Researcher: The target is 50S ribosomal protein L7ae from a Clostridiales bacterium.

Target sequence: MSRNEKIAAYLGFSVKSRKIVYGYESVIATGKRLYLVLCDNELAENSFKKVMRYAEIKQIPVRKMASLSDYFGGKAIKCVGLAEENLASAVVKELNKQSEVGTDE

Starting binder: DYEEQVKRYEESIREVFAKRGLEVEIEALPEELNIMFSVEAEGRRFFFRIYLDKSRGRWTIESAPPKDEDRELAMEIERELAEKMGLELA

Computed backbone of the complex, before any changes:
Amino acid sequence: MSRNEKIAAYLGFSVKSRKIVYGYESVIATGKRLYLVLCDNELAENSFKKVMRYAEIKQIPVRKMASLSDYFGGKAIKCVGLAEENLASAVVKELNKQSEVGTDE
Amino acid sequence: DYEEQVKRYEESIREVFAKRGLEVEIEALPEELNIMFSVEAEGRRFFFRIYLDKSRGRWTIESAPPKDEDRELAMEIERELAEKMGLELA
């Protein structure tokens, strides 16, 4: 399986299990425990700053990625929160294989 | 031990699909109490996972078929694996 196929599968399982929150407003307002926040690279800067503030307070990891909406069936989704710990951890591990932590490339 | 259980499930998954002539790809994540695996059948890739459902305390299997029309085949495979390995259905 390619990295993108693995990420798509993990996000698909999160959707199927209803362990996902859609949109930056819902993410920062949710009462659900989130284990990872994913933001599209194209998320508006002001929205991203609000997400980062929320995540710092709650101590939740945040990751940026390209074309996030492609994983959600054509909906224009720029931010999601993952509410299932094991799936969130799996996504982080796949994203970290690209050496994004601590580097811009 | 949960990590040992994941290892045993991985071995069983490979055995089941080897007997069917299908090549399985497995991503075992013992620390996350999770096994992701996939098979290609008829040019389509079917995804499955086995995980510990903390609310029930039971190892559980689920699938993500590529299309709605593939859901019945995916559930048949789920039931076969669940019976073989003593898993709950999601």
């Amino acid at each position: 399986m390619s990295r993108n196929e693995k990420i798509a599968a993990y996000l698909g399982f999160s959707v199927k299990s209803r362990k996902i929150v859609y949109g930056y407003e819902s993410v920062i307002a949710t009462g659900k425990r989130l284990y990872l926040v994913l933001c599209d690279n194209e998320l508006a800067e002001n929205s991203f700053k609000k997400v980062m503030r929320y995540a710092e307070i709650k101590q939740i990891p945040v990751r940026k990625m390209a074309s996030l909406s492609d994983y959600f069936g054509g909906k224009a989704i720029k931010c999601v929160g993952l509410a299932e710990e094991n799936l969130a951890s799996a996504v982080v591990k796949e994203l970290n294989k690209q050496s994004e932590v601590g580097t811009d490339e | 031990d949960y990590e040992e259980q994941v290892k045993r499930y991985e071995e069983s998954i490979r055995e089941v699909f080897a007997k069917r002539g299908l090549e399985v790809e497995i991503e075992a994540l013992p620390e996350e109490l999770n096994i992701m695996f996939s098979v290609e059948a008829e040019g389509r890739r079917f995804f499955f996972r086995i995980y510990l459902d903390k609310s029930r305390g039971r190892w559980t299997i689920e699938s993500a078929p590529p299309k709605d029309e593939d859901r019945e085949l995916a559930m048949e495979i789920e039931r076969e694996l669940a019976e073989k390995m003593g898993l709950e259905l999601a």

Modeller: All structures and effects on binding described here are computed predictions, not laboratory measurements.

Researcher: What does E27Y do, in the binder's first strand?

Modeller: It ranks worse than the starting design, our template. E27 forms a salt bridge with target K6, though it also lies near the like-charged target E94. Tyrosine gives up the charge and adds bulk, but the mutant has no reliable placement to show which matters.

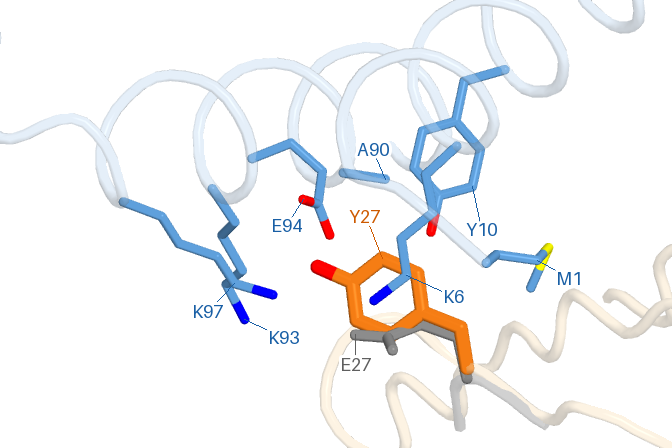
E27Y laid onto the template's pose near target K6, Y10 and E94, with the old side chain gray, the new one orange and target residues blue. Throughout, dashed lines are the polar contacts of just the one model drawn; only those that persist from model to model count as bonds in the text.

Researcher: And R49A, in the third strand?

Modeller: This edit is predicted to be harmful. R49 rests against target F13 and L87, and with alanine the docking becomes uncertain. This template may depend on the long side chain to cover those hydrophobic residues.

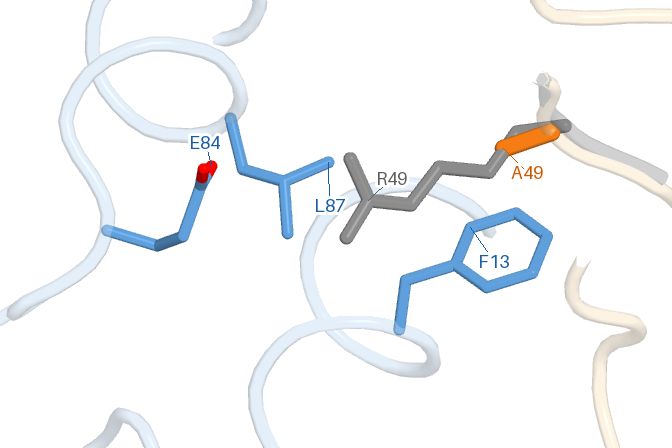
R49A overlaid on the template's pose, with target F13, E84 and L87.

Researcher: What if the two are combined as L29N/R49A?

Modeller: That also ranks worse. L29, in the first strand, only grazes target Y10 and A90. Making it polar does not make up for losing the arginine, and no dependable pose emerges.

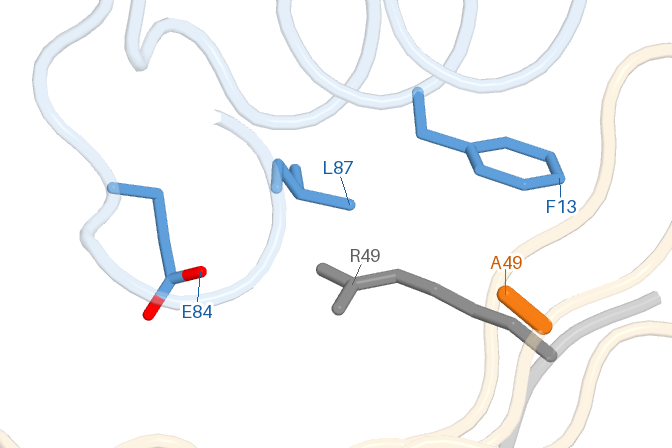
R49A from this mutant, beside target F13, E84 and L87.

Researcher: How does E27D fare?

Modeller: It ranks about level with the template, which stays. Aspartate keeps the negative charge on a shorter arm, perhaps why it is tolerated better than tyrosine. The pose is too uncertain to say whether it reaches target K6.

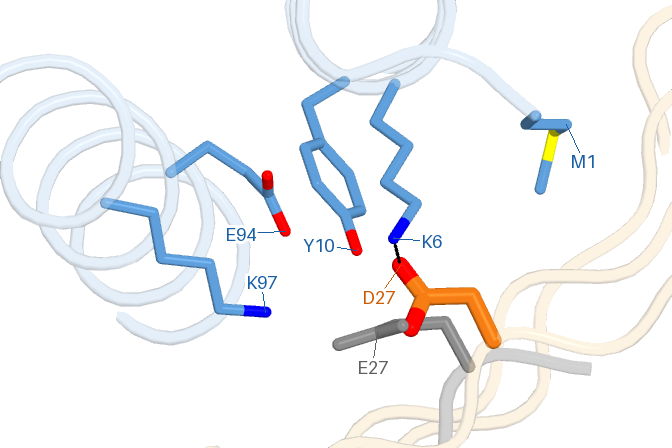
E27D with target K6, Y10 and E94.

Researcher: What about A64P, in the fourth strand?

Modeller: It is predicted to be harmless, but no improvement. Alanine touches target F13, while proline also meets target A9 and G12. The binder shifts, and its E27 trades a salt bridge with target K6 for one with target K93, while other polar links are lost. Gains and losses may cancel.

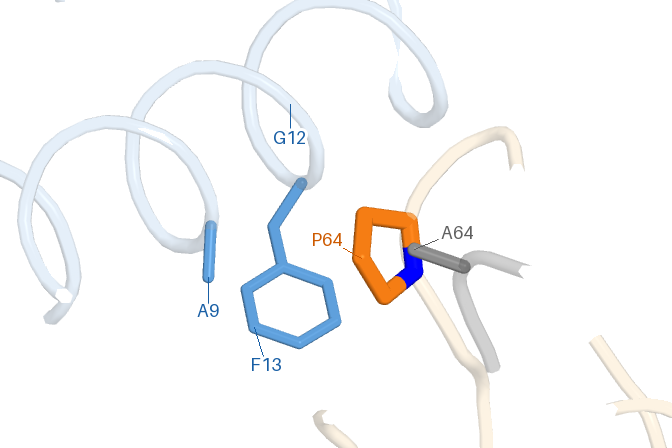
A64P beside target A9, G12 and F13.

Researcher: And R49K?

Modeller: The mutant ranks worse and cannot be placed with confidence. Lysine keeps the charge, so charge alone seems insufficient here. Arginine's flat guanidinium group may suit target F13 better in this template.

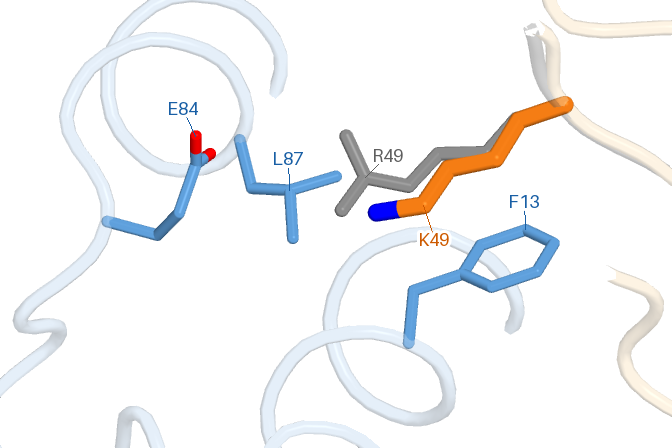
R49K superimposed on the template's pose, near target F13, E84 and L87.

Researcher: What comes of L33I/R45A, in the second and third strands?

Modeller: The ranking hardly moves, so neither is kept. Position 33 skims target N86 with either side chain. R45 has no consistent partner, and alanine only brushes target M1 and E5. The pose shifts, with binder E25 replacing E27 as the partner of target K6, for no net benefit.

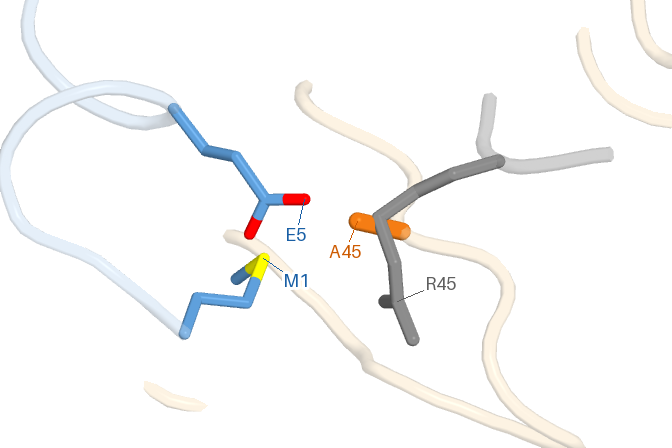
R45A with target M1 and E5.

Researcher: How about R49D?

Modeller: It is predicted to destabilize the complex. Aspartate is short and negative, plausibly a poor substitute against hydrophobic target F13 and L87, with acidic target E84 nearby. The mutant's own contacts are unresolved.

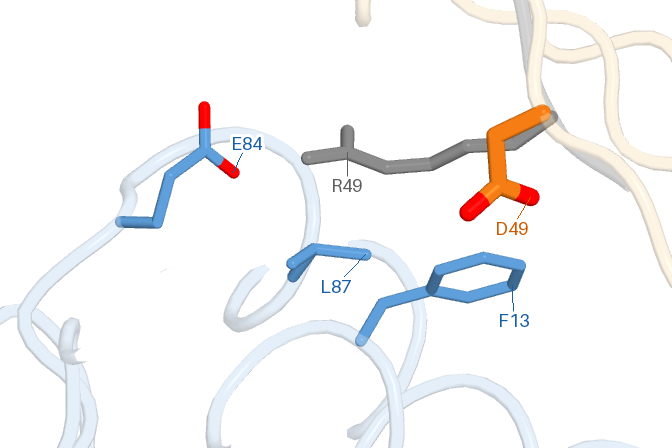
R49D laid onto the template's pose, with target F13, E84 and L87.

Researcher: What does E62F do, in the fourth strand?

Modeller: It ranks worse. E62 lies against target F13, where a second aromatic ring could in principle stack, yet no trustworthy pose results. The ring may be too bulky for the space.

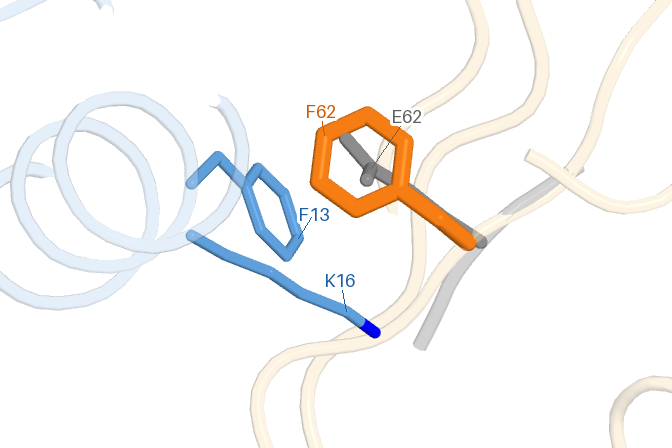
E62F near target F13 and K16.

Researcher: And M36L, in the second strand?

Modeller: This mutant ranks far better and becomes the template. Methionine contacts target A9, Y10 and F13. Leucine keeps A9 and Y10 but meets target M1 and K6 in place of F13. Branched and less flexible, it probably seats more snugly against this helix.

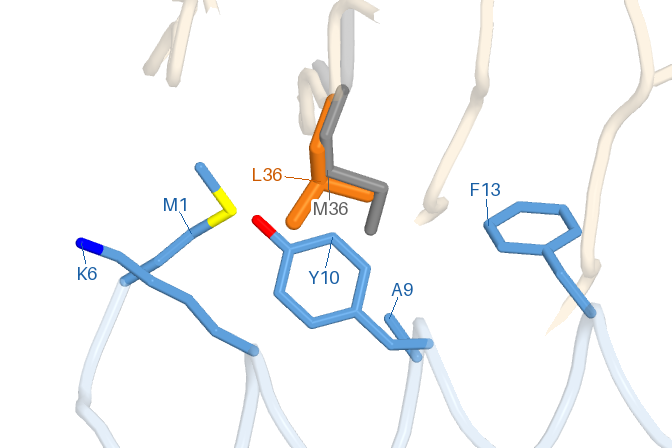
M36L among target M1, K6, A9, Y10 and F13.

Researcher: How does R49A/A64H do on that template?

Modeller: It ranks far worse. Both original residues touch target F13, and R49 also reaches target L87. Histidine might crowd the helix, or the arginine might be missed. With both changed and no credible pose, I cannot separate them.

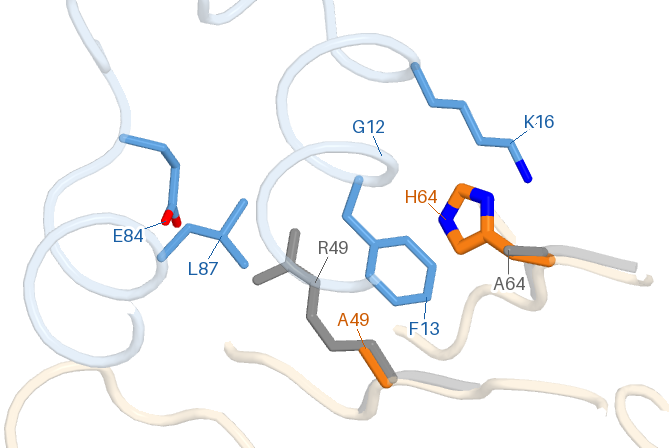
R49A/A64H overlaid on the template's pose, with target G12, F13, K16, E84 and L87.

Researcher: What about L29Y/E62V?

Modeller: The pair is predicted to be helpful, and both join the template. Y29 gives up leucine's contact with target A90 and lightly touches target K6 and Y10. V62 keeps target F13 and adds target K16, which also gains a hydrogen bond from binder S63. Binder L36 now reaches target F13, and binder E27 leaves the like-charged target E94, though it loses a salt bridge with target K97. Compact, strand-favoring valine may fit where phenylalanine does not, but neither edit can take sole credit.

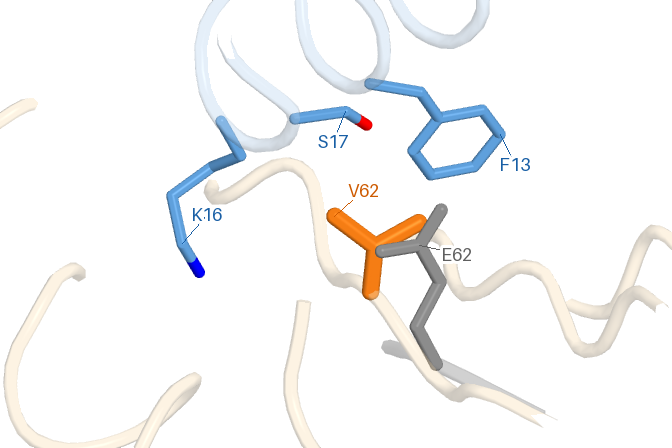
E62V with target F13, K16 and S17.

Researcher: And R49A alone, on this template?

Modeller: Here it ranks far better and is carried forward. Alanine keeps contact with target F13, giving up arginine's contact with target L87 and its salt bridge to target E84. Meanwhile, binder Y29 gains a hydrogen bond to target K6, and the backbone of binder L33 gains one to target N86.

The same edit is predicted to harm the starting design, so the surroundings matter. My inference is that once L36, Y29 and V62 are present, the arginine's support is unnecessary, and removing its bulk lets the sheet settle.

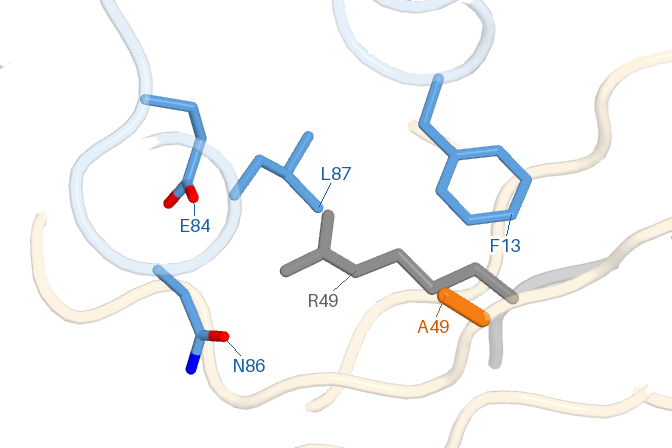
R49A with target F13, E84, N86 and L87.

Researcher: What happens with Y51L/M75E, in the third strand and second helix?

Modeller: Together they are predicted to destabilize the complex. Y51 spans target E84, N86 and L87, whereas leucine reaches only L87. E75 turns methionine's faint contact with target K16 into a salt bridge, but hydrogen bonds from binder E32 to target N86 and binder N34 to target Y10 disappear. Losing the ring may outweigh the new links, though neither edit is isolated.

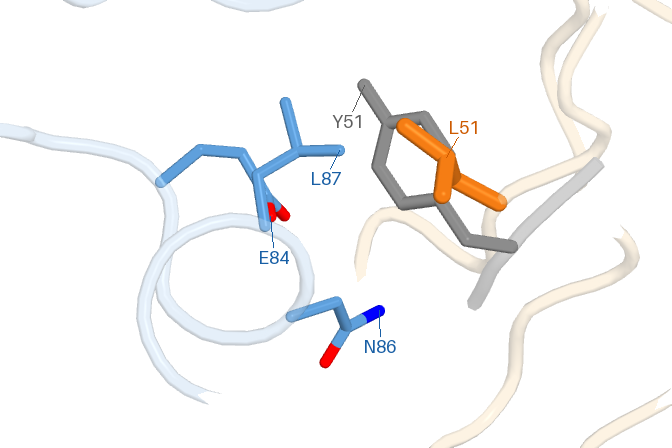
Y51L beside target E84, N86 and L87.

Researcher: And E32F/S38A, in a loop and the second strand?

Modeller: They are predicted to be harmless, and the template stands. F32 loses glutamate's salt bridge with target K93, but still leans on that lysine and keeps the backbone hydrogen bond to target N86. Position 38 just grazes target M1 either way. The salt bridge appears dispensable.

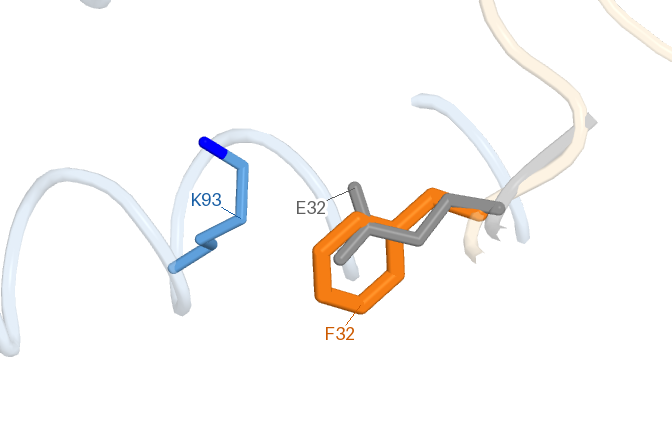
E32F beside target K93.

Researcher: How does L52Y fare, in the third strand?

Modeller: Its rank is essentially unchanged, so it is not adopted. Leucine and tyrosine both make only glancing contact with target N86. A salt bridge appears between binder K54 and target E85, without evident benefit.

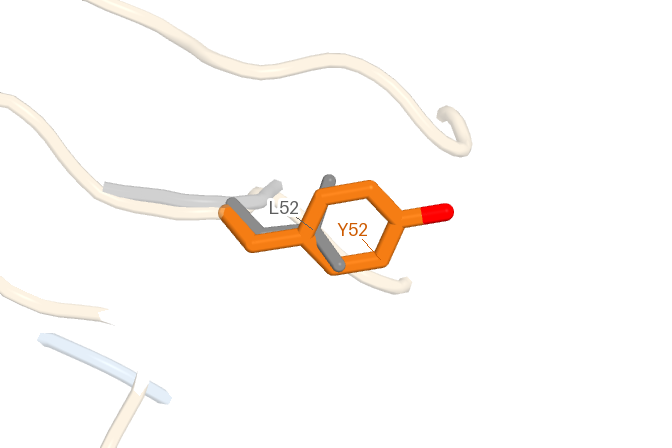
L52Y, with no target residue close enough to be drawn.

Researcher: What about F37N/Y51W, in the second and third strands?

Modeller: This mutant ranks far worse. F37 scarcely meets target M1, and asparagine has no lasting target contact. W51 hydrogen-bonds to target E84 and still touches target N86, but loses target L87. Binder E25 and E27 let go of target M1, which binder Y29 picks up. Tryptophan may fit poorly, or asparagine may unsettle the binder's sheet; either could be responsible.

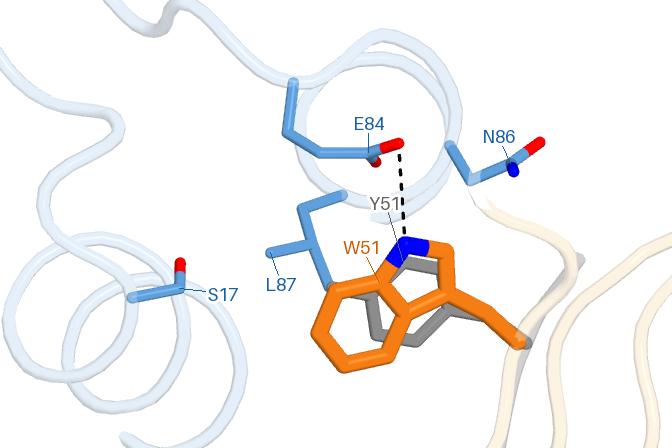
Y51W with target S17, E84, N86 and L87.

Researcher: Which design is best overall?

Modeller: The one carrying L29Y/M36L/R49A/E62V. It ranks far better than the start, and its interface is predicted with confidence.

Final binder: DYEEQVKRYEESIREVFAKRGLEVEIEAYPEELNILFSVEAEGRRFFFAIYLDKSRGRWTIVSAPPKDEDRELAMEIERELAEKMGLELA

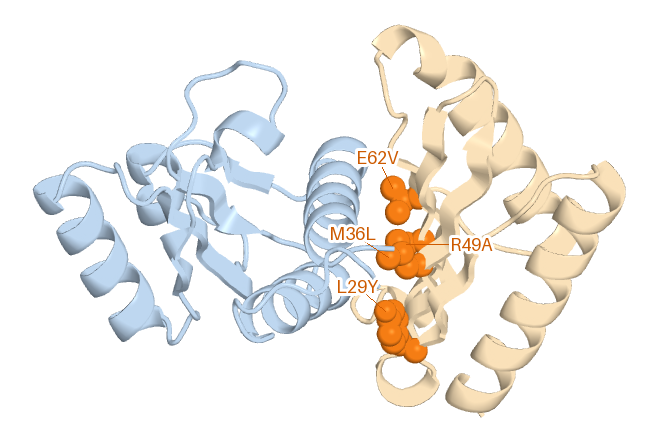
The whole final complex, with the target pale blue, the binder pale orange and side chains that differ from the start as orange spheres.

Researcher: So what does this target want from a binder?

Modeller: The predictions favor a sheet presenting mostly compact hydrophobic side chains to the target helix bearing A9, Y10 and F13. Binder L36, F47, A49, V62 and A64 surround target F13. Leucine at 36 is a large gain by itself, as is alanine at 49, but the latter only on the template with the other kept edits.

Polar contacts frame that patch. Binder E27 and Y29 engage target K6, binder S63 and E78 engage target K16, and binder N34 and the backbone at 32 and 33 hold target N86. Tyrosine at binder 51 covers target E84, N86 and L87 and seems worth keeping, although its replacements come only in paired edits.

The predictions discourage aromatic bulk at binder 27 and 62, possibly histidine at 64, and replacing R49 before the surrounding interface can support it. An extra salt bridge does not by itself guarantee a better rank, and an edit that fails on one template can succeed on another.